# Designing a minibinder against a type 4 pilin

The surface covered on the target, the type 4 pilus major pilin of Enterobacterales, is a largely hydrophobic stretch of strands beside a helix, edged by loops and polar side chains. A 91-residue minibinder lies across it, using its third and fourth helices. All structures and binding outcomes here are computer predictions, not measurements.

Target sequence: MVSSNTWGGSVTVQPETSAGNNKTGFSVSYTGVPQEACVTLATKLSQTSVIAETTINTTTTIGPVSAALTGAQCVADTGSAGNNTLKFKSLT

Starting binder: MTEEEYENMTLEEMLKYLKKYRKELKRRKEIYKELGDEDVDLVEVLLEAIELMIKGVKDRLKDKDKEDEDELLRRGIVFILQLVEDFMKKN

Structure prediction before any mutation:
């Protein structure tokens, strides 16, 4: 399922196939995310027990994402436009 | 609420929880905006996920004969409801 987000990107909720032979999980993804929001969202949502994996752009982290990692992985804006994609995935 | 408890609910019952959390998140969004709280982005993205699930349920309820398509929708709603509930518990 897909719709528009507050930054002019998308929000997507979709099923995810887990590695191995386990049950399908789910993810919520956001595109067009500004750098500051990317840092805030990745650090805070990755700490919930619901989220097993957080993907910042092309880098996936299992478990909580540190502020240092978000600073390295979240990219700068283009003017007022955000350039980050975040994906928060459950495995159950 | 547990995943098991949500899994036994009808879509109409789930819609009530989605609308409840939508109202709560909208109220928090306005408060955080007025205070300049940096967590307003977190509230916004959760509200957007809730709105997407509400749309999905309303579209599905217009065609009550599509039971096979409801399983994925229900599991997606449980995922989003649990994510929002975890946020509400900590904040």
């Amino acid at each position: 399922m897909v719709s528009s987000n507050t930054w002019g990107g998308s929000v997507t909720v979709q099923p995810e196939t887990s590695a191995g032979n386990n049950k399908t999980g789910f993810s919520v993804s956001y595109t067009g995310v500004p750098q500051e929001a990317c840092v805030t969202l990745a650090t805070k949502l990755s700490q919930t027990s619901v989220i097993a994996e957080t993907t910042i752009n092309t880098t996936t982290t299992i478990g909580p994402v540190s502020a240092a990692l978000t600073g390295a992985q979240c990219v700068a804006d283009t003017g007022s436009a955000g350039n980050n994609t975040l994906k928060f995935k459950s495995l159950t | 609420m547990t995943e098991e408890e949500y899994e036994n609910m009808t879509l109409e019952e789930m819609l009530k929880y989605l609308k409840k959390y939508r109202k709560e998140l909208k109220r928090r969004k306005e408060i955080y905006k007025e205070l300049g709280d940096e967590d307003v982005d977190l509230v916004e993205v959760l509200l957007e996920a809730i709105e997407l699930m509400i749309k999905g349920v309303k579209d599905r309820l217009k065609d009550k004969d599509k039971e096979d398509e409801d399983e994925l929708l229900r599991r997606g709603i449980v995922f989003i409801l649990q994510l929002v509930e975890d946020f509400m518990k900590k904040n």

Each candidate makes substitutions in the baseline, the best binder so far, and they carry forward only if the modelled interface improves.

## Helix 3 and the central patch

Q: What happens on changing glutamate 48 to histidine and glutamine 82 to tyrosine?

A: The modelled interface deteriorates. On helix 3, His48 stays against target Asn5 and Thr6 but loses glutamate's hydrogen bond to the Thr6 backbone. That loss may outweigh the fuller contact that Tyr82, on helix 4, makes with target Val50.

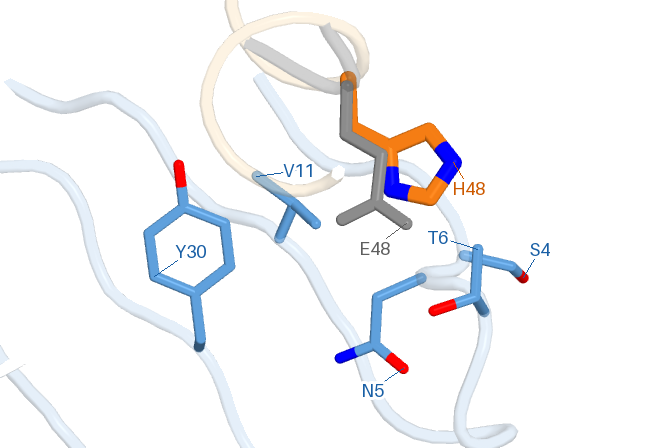
Glutamate 48 to histidine near target Asn5 and Thr6, with the old side chain gray, the new one orange and target residues blue. The close-ups each come from a single predicted structure, whose polar contacts are dashed; only those that persist from model to model count as bonds in the text.

Q: How does a candidate fare with glutamate 30 to lysine, aspartate 41 to histidine, leucine 42 to valine and glutamate 48 to aspartate?

A: It is expected to be a stronger binder and becomes the baseline. Asp48 keeps the bond to target Thr6 and adds contact with Val11, suggesting that a shorter acid fits. His41 trades target Trp7 for Leu41, Val42 keeps leucine's partners, and Lys30 makes no lasting contact. Binder Asp86 and Lys90 gain hydrogen bonds to target Ser49 and Gln47, respectively. No single substitution can take the credit.

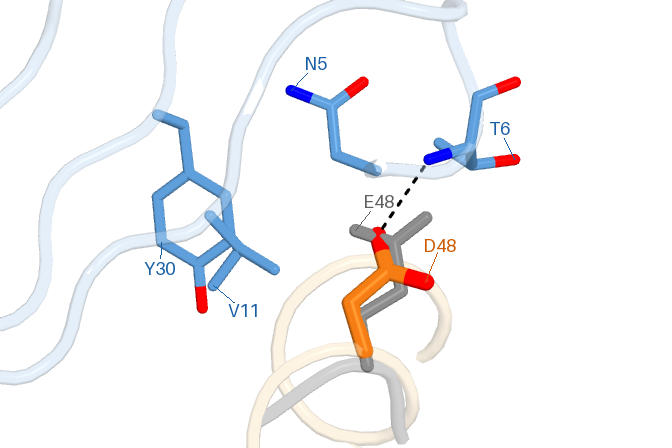
Glutamate 48 to aspartate beside target Asn5, Thr6 and Val11.

Q: What follows from valine 45 to methionine with leucine 83 to threonine?

A: A much weaker binder is expected. Met45 meets the same target residues as valine, Trp7, Tyr30 and Leu41, while Thr83 gives up leucine's hold on target Thr48 and Ile51. A short polar side chain probably covers this patch poorly, though methionine's bulk may also matter.

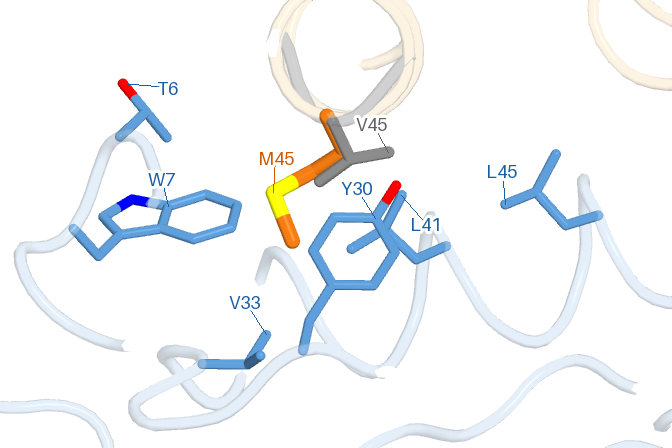
Valine 45 to methionine among target Trp7, Tyr30 and Leu41.

Q: What is the effect of leucine 46 to tyrosine and alanine 49 to valine?

A: The modelled interface deteriorates. Tyr46 settles against target Leu45, and Val49 against target Val13 and Val28. However, binder Val42, Glu44 and Val45 lose touch with target Leu41, Thr6 and Trp7, respectively, so the added bulk may shift helix 3.

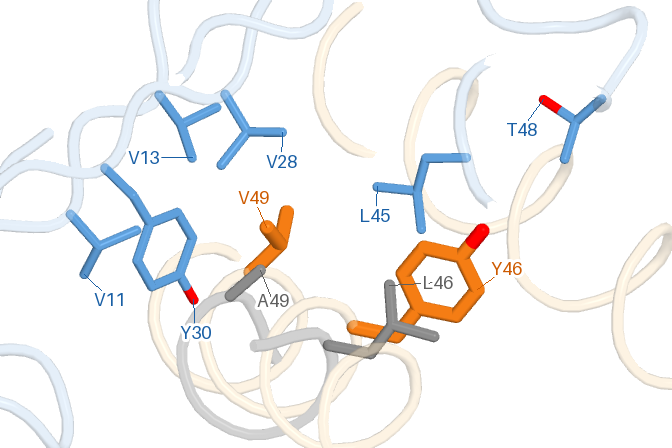
Alanine 49 to valine and leucine 46 to tyrosine, with target Val13, Val28 and Leu45.

Q: What about valine 45 to glutamine, leucine 73 to lysine, phenylalanine 79 to leucine and leucine 83 to phenylalanine?

A: This candidate is expected to be a far weaker binder. Leu79 loses the ring's contacts with target Val28, Ile51 and Ser90, and Lys73 loses a faint one with target Met1. Gln45 hydrogen-bonds to target Thr6 but puts an amide among hydrophobic neighbours. Phe83 reaches further, to target Val28, Leu45 and Phe88, without rescuing the combination.

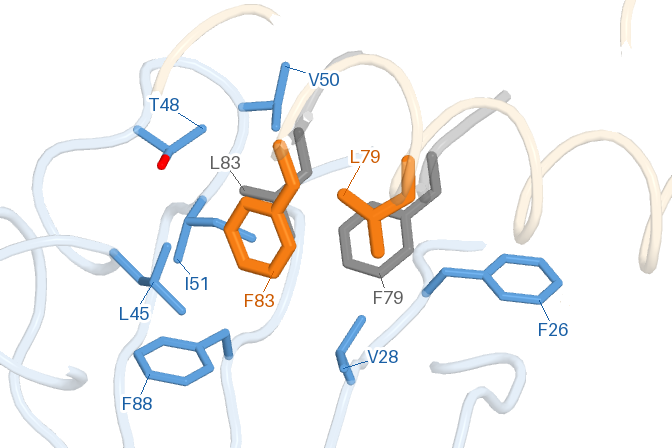
Phenylalanine 79 to leucine and leucine 83 to phenylalanine, with target Phe26, Val28, Ile51 and Phe88.

Q: Where do valine 45 to alanine and glutamine 82 to leucine lead?

A: The modelled interface improves, and both substitutions join the baseline. Ala45 lets go of target Trp7 but keeps Leu41 and the backbone hydrogen bond to Tyr30. Binder His41 now reaches target Glu36, and binder Val42 reaches target Thr40, perhaps because the smaller residue lets the helix settle. Leu82, like glutamine, only grazes target Val50, though it may contribute.

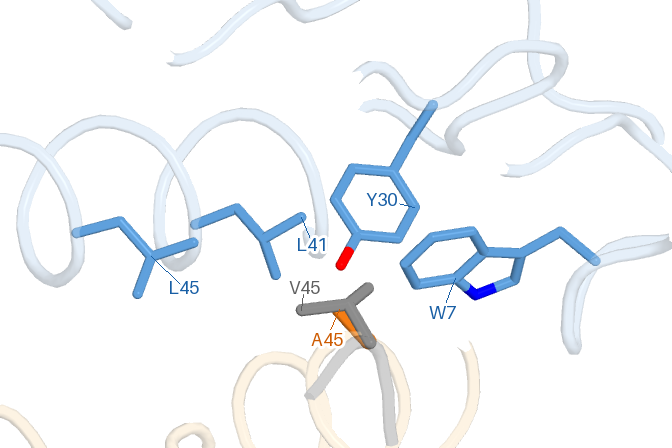
Valine 45 to alanine beside target Trp7, Tyr30 and Leu41.

## Helix 4 and its neighbours

Q: How do phenylalanine 79 to tryptophan and leucine 82 to methionine compare with the baseline?

A: The expected result is a weaker binder. Trp79 keeps phenylalanine's partners and hydrogen-bonds to the backbone of target Val50, which Met82 also contacts. Yet binder Ile80 parts from target Val28, and binder Asp86 loses its bond to the target's Ser49 side chain, hinting that helix 4 is displaced.

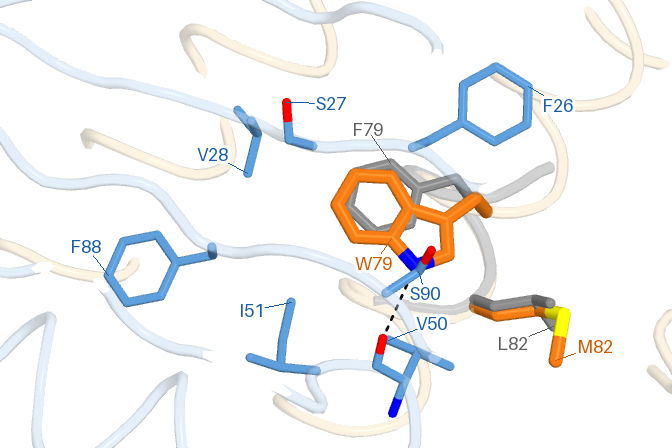
Phenylalanine 79 to tryptophan and leucine 82 to methionine, with target Phe26, Val28 and Val50.

Q: What comes of glutamate 38 to aspartate, leucine 46 to phenylalanine, isoleucine 80 to arginine and leucine 83 to alanine?

A: The modelled interface deteriorates sharply. Ala83 no longer reaches target Leu45 or Ile51, and Arg80 loses target Val13 while bringing a charge beside Val28. Both plausibly spoil the hydrophobic centre. Phe46 leans on target Leu45, and Asp38 remains near the like charge of target Glu36.

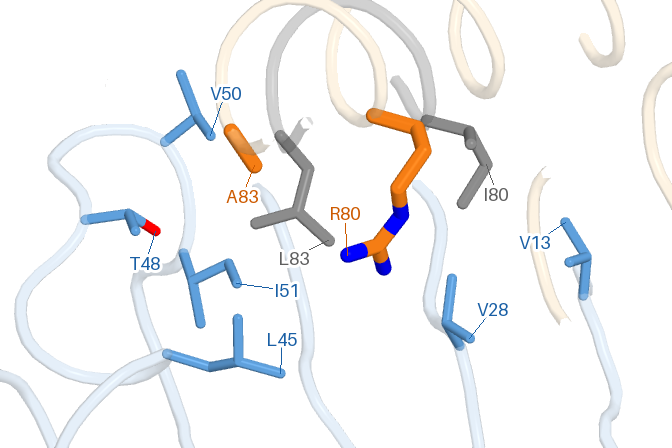
Leucine 83 to alanine and isoleucine 80 to arginine, with target Val13, Val28, Leu45 and Ile51.

Q: What do leucine 72 to serine and aspartate 86 to asparagine do?

A: Predicted binding is essentially unchanged, so the baseline stays. Either residue at 72 only brushes target Pro15 and Phe26. Asn86 loses the bond to the backbone of target Ser49 but keeps the one to its side chain, suggesting that the charge is dispensable.

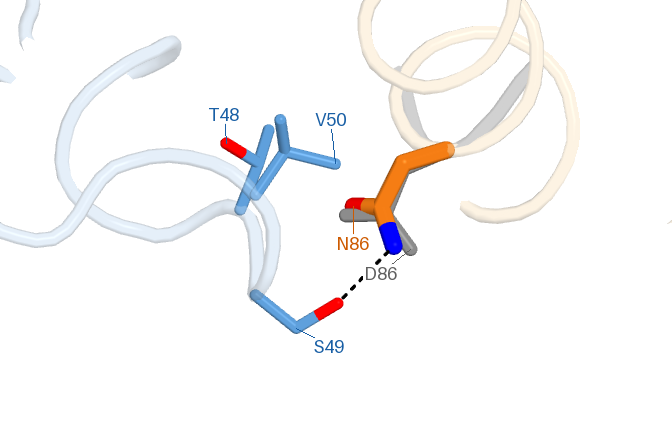
Aspartate 86 to asparagine beside target Thr48, Ser49 and Val50.

## Along helix 3 and the target's N-terminal strands

Q: What happens with leucine 52 to alanine, methionine 53 to phenylalanine, lysine 90 to aspartate and asparagine 91 to aspartate?

A: The candidate is expected to be a weaker binder. Leu52 spans target Met1, Val2, Val11, Thr12 and Val13, whereas alanine retains only Met1. Phe53 keeps methionine's partners. The new aspartates forfeit hydrogen bonds to target Gln47 and Lys44, so either region could be responsible.

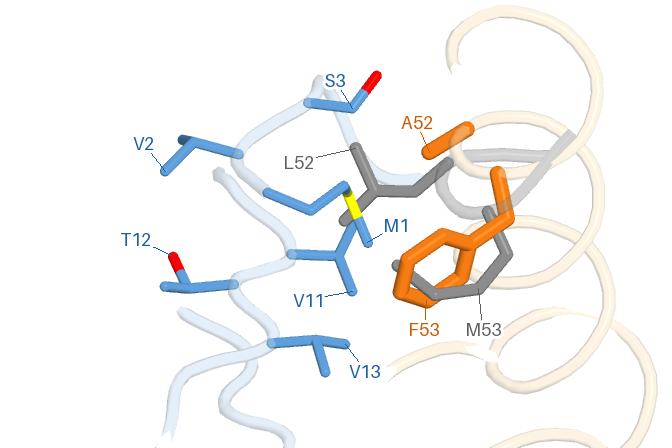
Leucine 52 to alanine and methionine 53 to phenylalanine, with target Met1, Val11 and Val13.

Q: How does histidine 41 to leucine fare alongside alanine 45 to phenylalanine?

A: The modelled interface deteriorates greatly. Phe45 adds target Val28, Leu45 and Phe88 but loses the backbone hydrogen bond to Tyr30, while binder Leu41 exchanges target Glu36 for Thr40. The ring may prop helix 3 away from the surface, despite touching more of it.

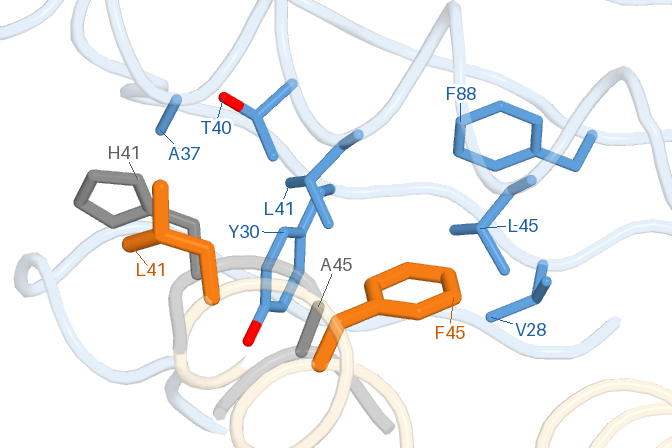
Alanine 45 to phenylalanine and histidine 41 to leucine, with target Tyr30, Ala37, Thr40 and Phe88.

Q: What results from leucine 52 to valine and lysine 90 to asparagine?

A: The modelled interface holds about level, and neither substitution is kept. Val52 covers target Met1, Ser3 and Val11, apparently enough. Asn90 drops the bond to the backbone of target Gln47 at no evident cost.

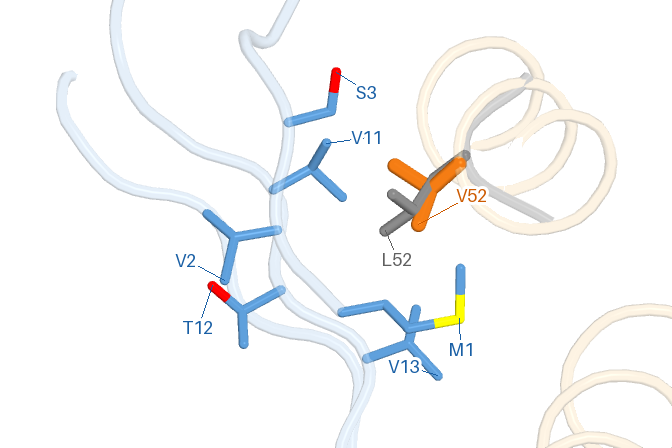
Leucine 52 to valine beside target Met1, Ser3 and Val11.

Q: And leucine 52 to tryptophan with arginine 75 to aspartate?

A: A weaker binder is expected. Trp52 hydrogen-bonds to the backbone of target Val11 but leaves Met1, Val2 and Thr12, and binder Met53 also loses target Met1. Asp75 still lies against target Phe26. The bulky ring, the reversed charge or both may be to blame.

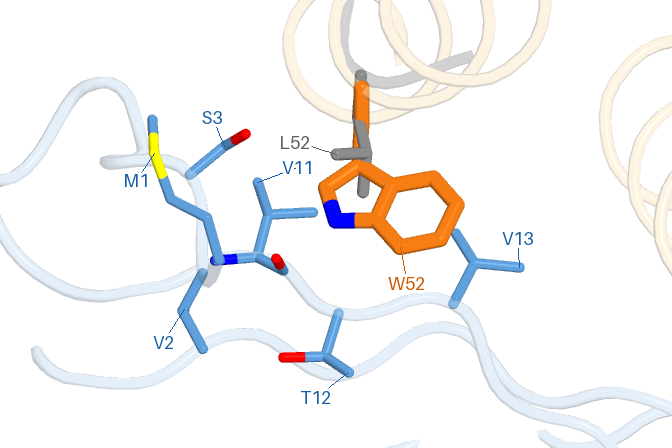
Leucine 52 to tryptophan near target Met1, Val11 and Val13.

Q: What is the outcome of lysine 19 to leucine, glutamate 44 to leucine, leucine 52 to valine and methionine 53 to arginine?

A: Expected binding is about the same, leaving the baseline in place. Leu19 has no stable target partner, and Leu44 touches target Thr6 as glutamate does. Val52 keeps only target Val11, and Arg53 only target Val13. The contacts do not explain why this thinner coverage is tolerated.

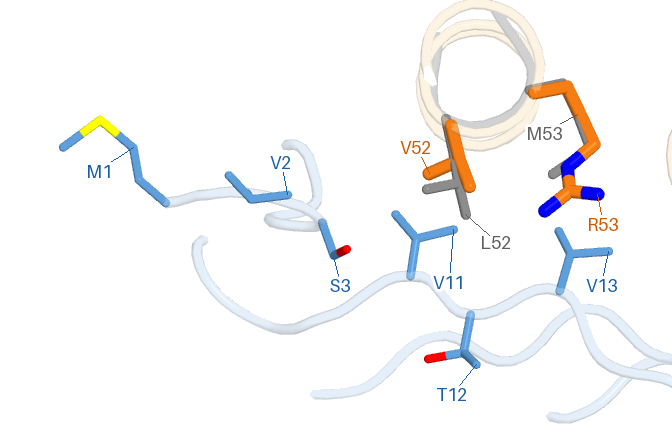
Leucine 52 to valine and methionine 53 to arginine, with target Met1, Val11 and Val13.

## The loops at the rim

Q: What follows from glutamate 3 to arginine with glutamate 44 to leucine?

A: This candidate is expected to be a stronger binder, and it becomes the baseline. Arg3, on helix 1, hydrogen-bonds to the backbone of target Thr92, where glutamate makes no lasting contact. Binder Arg75 gains a bond to the backbone of target Lys23, and Leu44 stays against target Thr6. Arginine's long reach may explain the gain, but it is not tested alone.

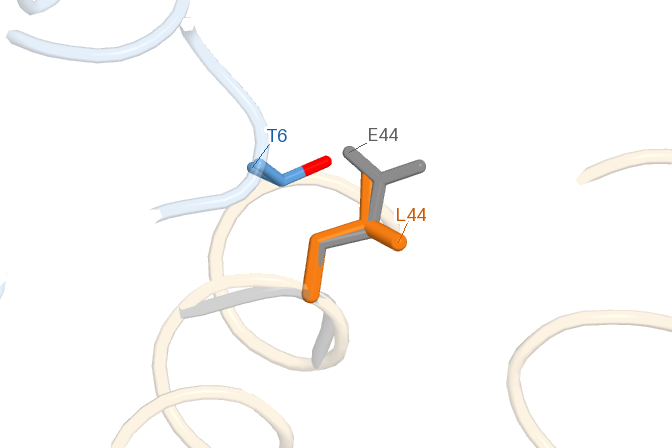
Glutamate 44 to leucine beside target Thr6.

Q: What is the effect of arginine 75 to serine and lysine 90 to arginine?

A: The modelled interface is no better or worse, and neither substitution carries forward. Ser75 keeps target Phe26 but loses bonds to the backbone of Lys23 and Thr24. Arg90 retains the bond to target Gln47 and adds contact with it and Thr48, possibly offsetting that loss.

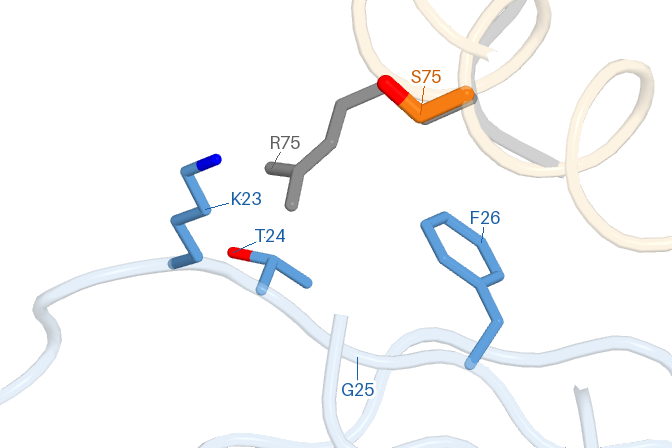
Arginine 75 to serine near target Lys23, Thr24 and Phe26.

## The whole interface

The best design is the baseline carrying Arg3, Lys30, His41, Val42, Leu44, Ala45, Asp48 and Leu82. It is expected to be a much stronger binder than the start, and its interface is modelled with confidence.

Final binder: MTREEYENMTLEEMLKYLKKYRKELKRRKKIYKELGDEDVHVVLALLDAIELMIKGVKDRLKDKDKEDEDELLRRGIVFILLLVEDFMKKN

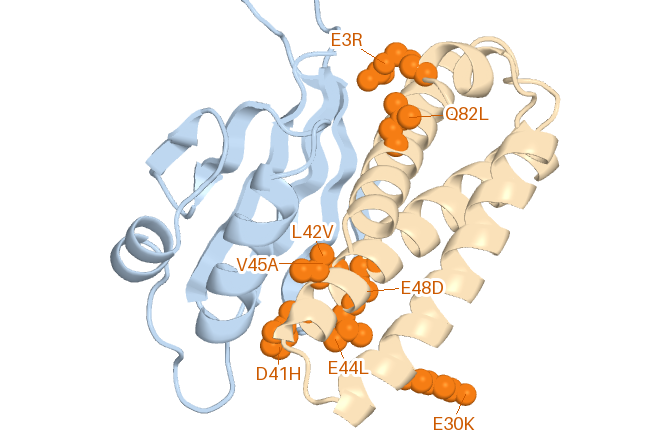
The final complex, with the target pale blue, the binder pale orange and side chains that differ from the start as orange spheres.

Because every candidate combines substitutions, preferences at single positions are inferences. On binder helix 4, the predictions favor hydrophobic Phe79, Ile80 and Leu83 over target Val13, Phe26, Val28, Val50 and Ile51. On helix 3, they favor a small residue at 45 with its backbone bonded to target Tyr30, a short acid at 48 bonded to target Thr6, and a medium aliphatic residue at 52. At the rim they favor Arg3 together with Leu44, and tolerate some polar replacements at binder positions 72, 75, 86 and 90.

They disfavor candidates with extra bulk at binder positions 45, 46 or 49, alanine or tryptophan at 52, a charge at 80, or the replacements tried for Phe79 and Leu83. In these models, a larger side chain at the centre often adds contacts of its own while its neighbours lose theirs.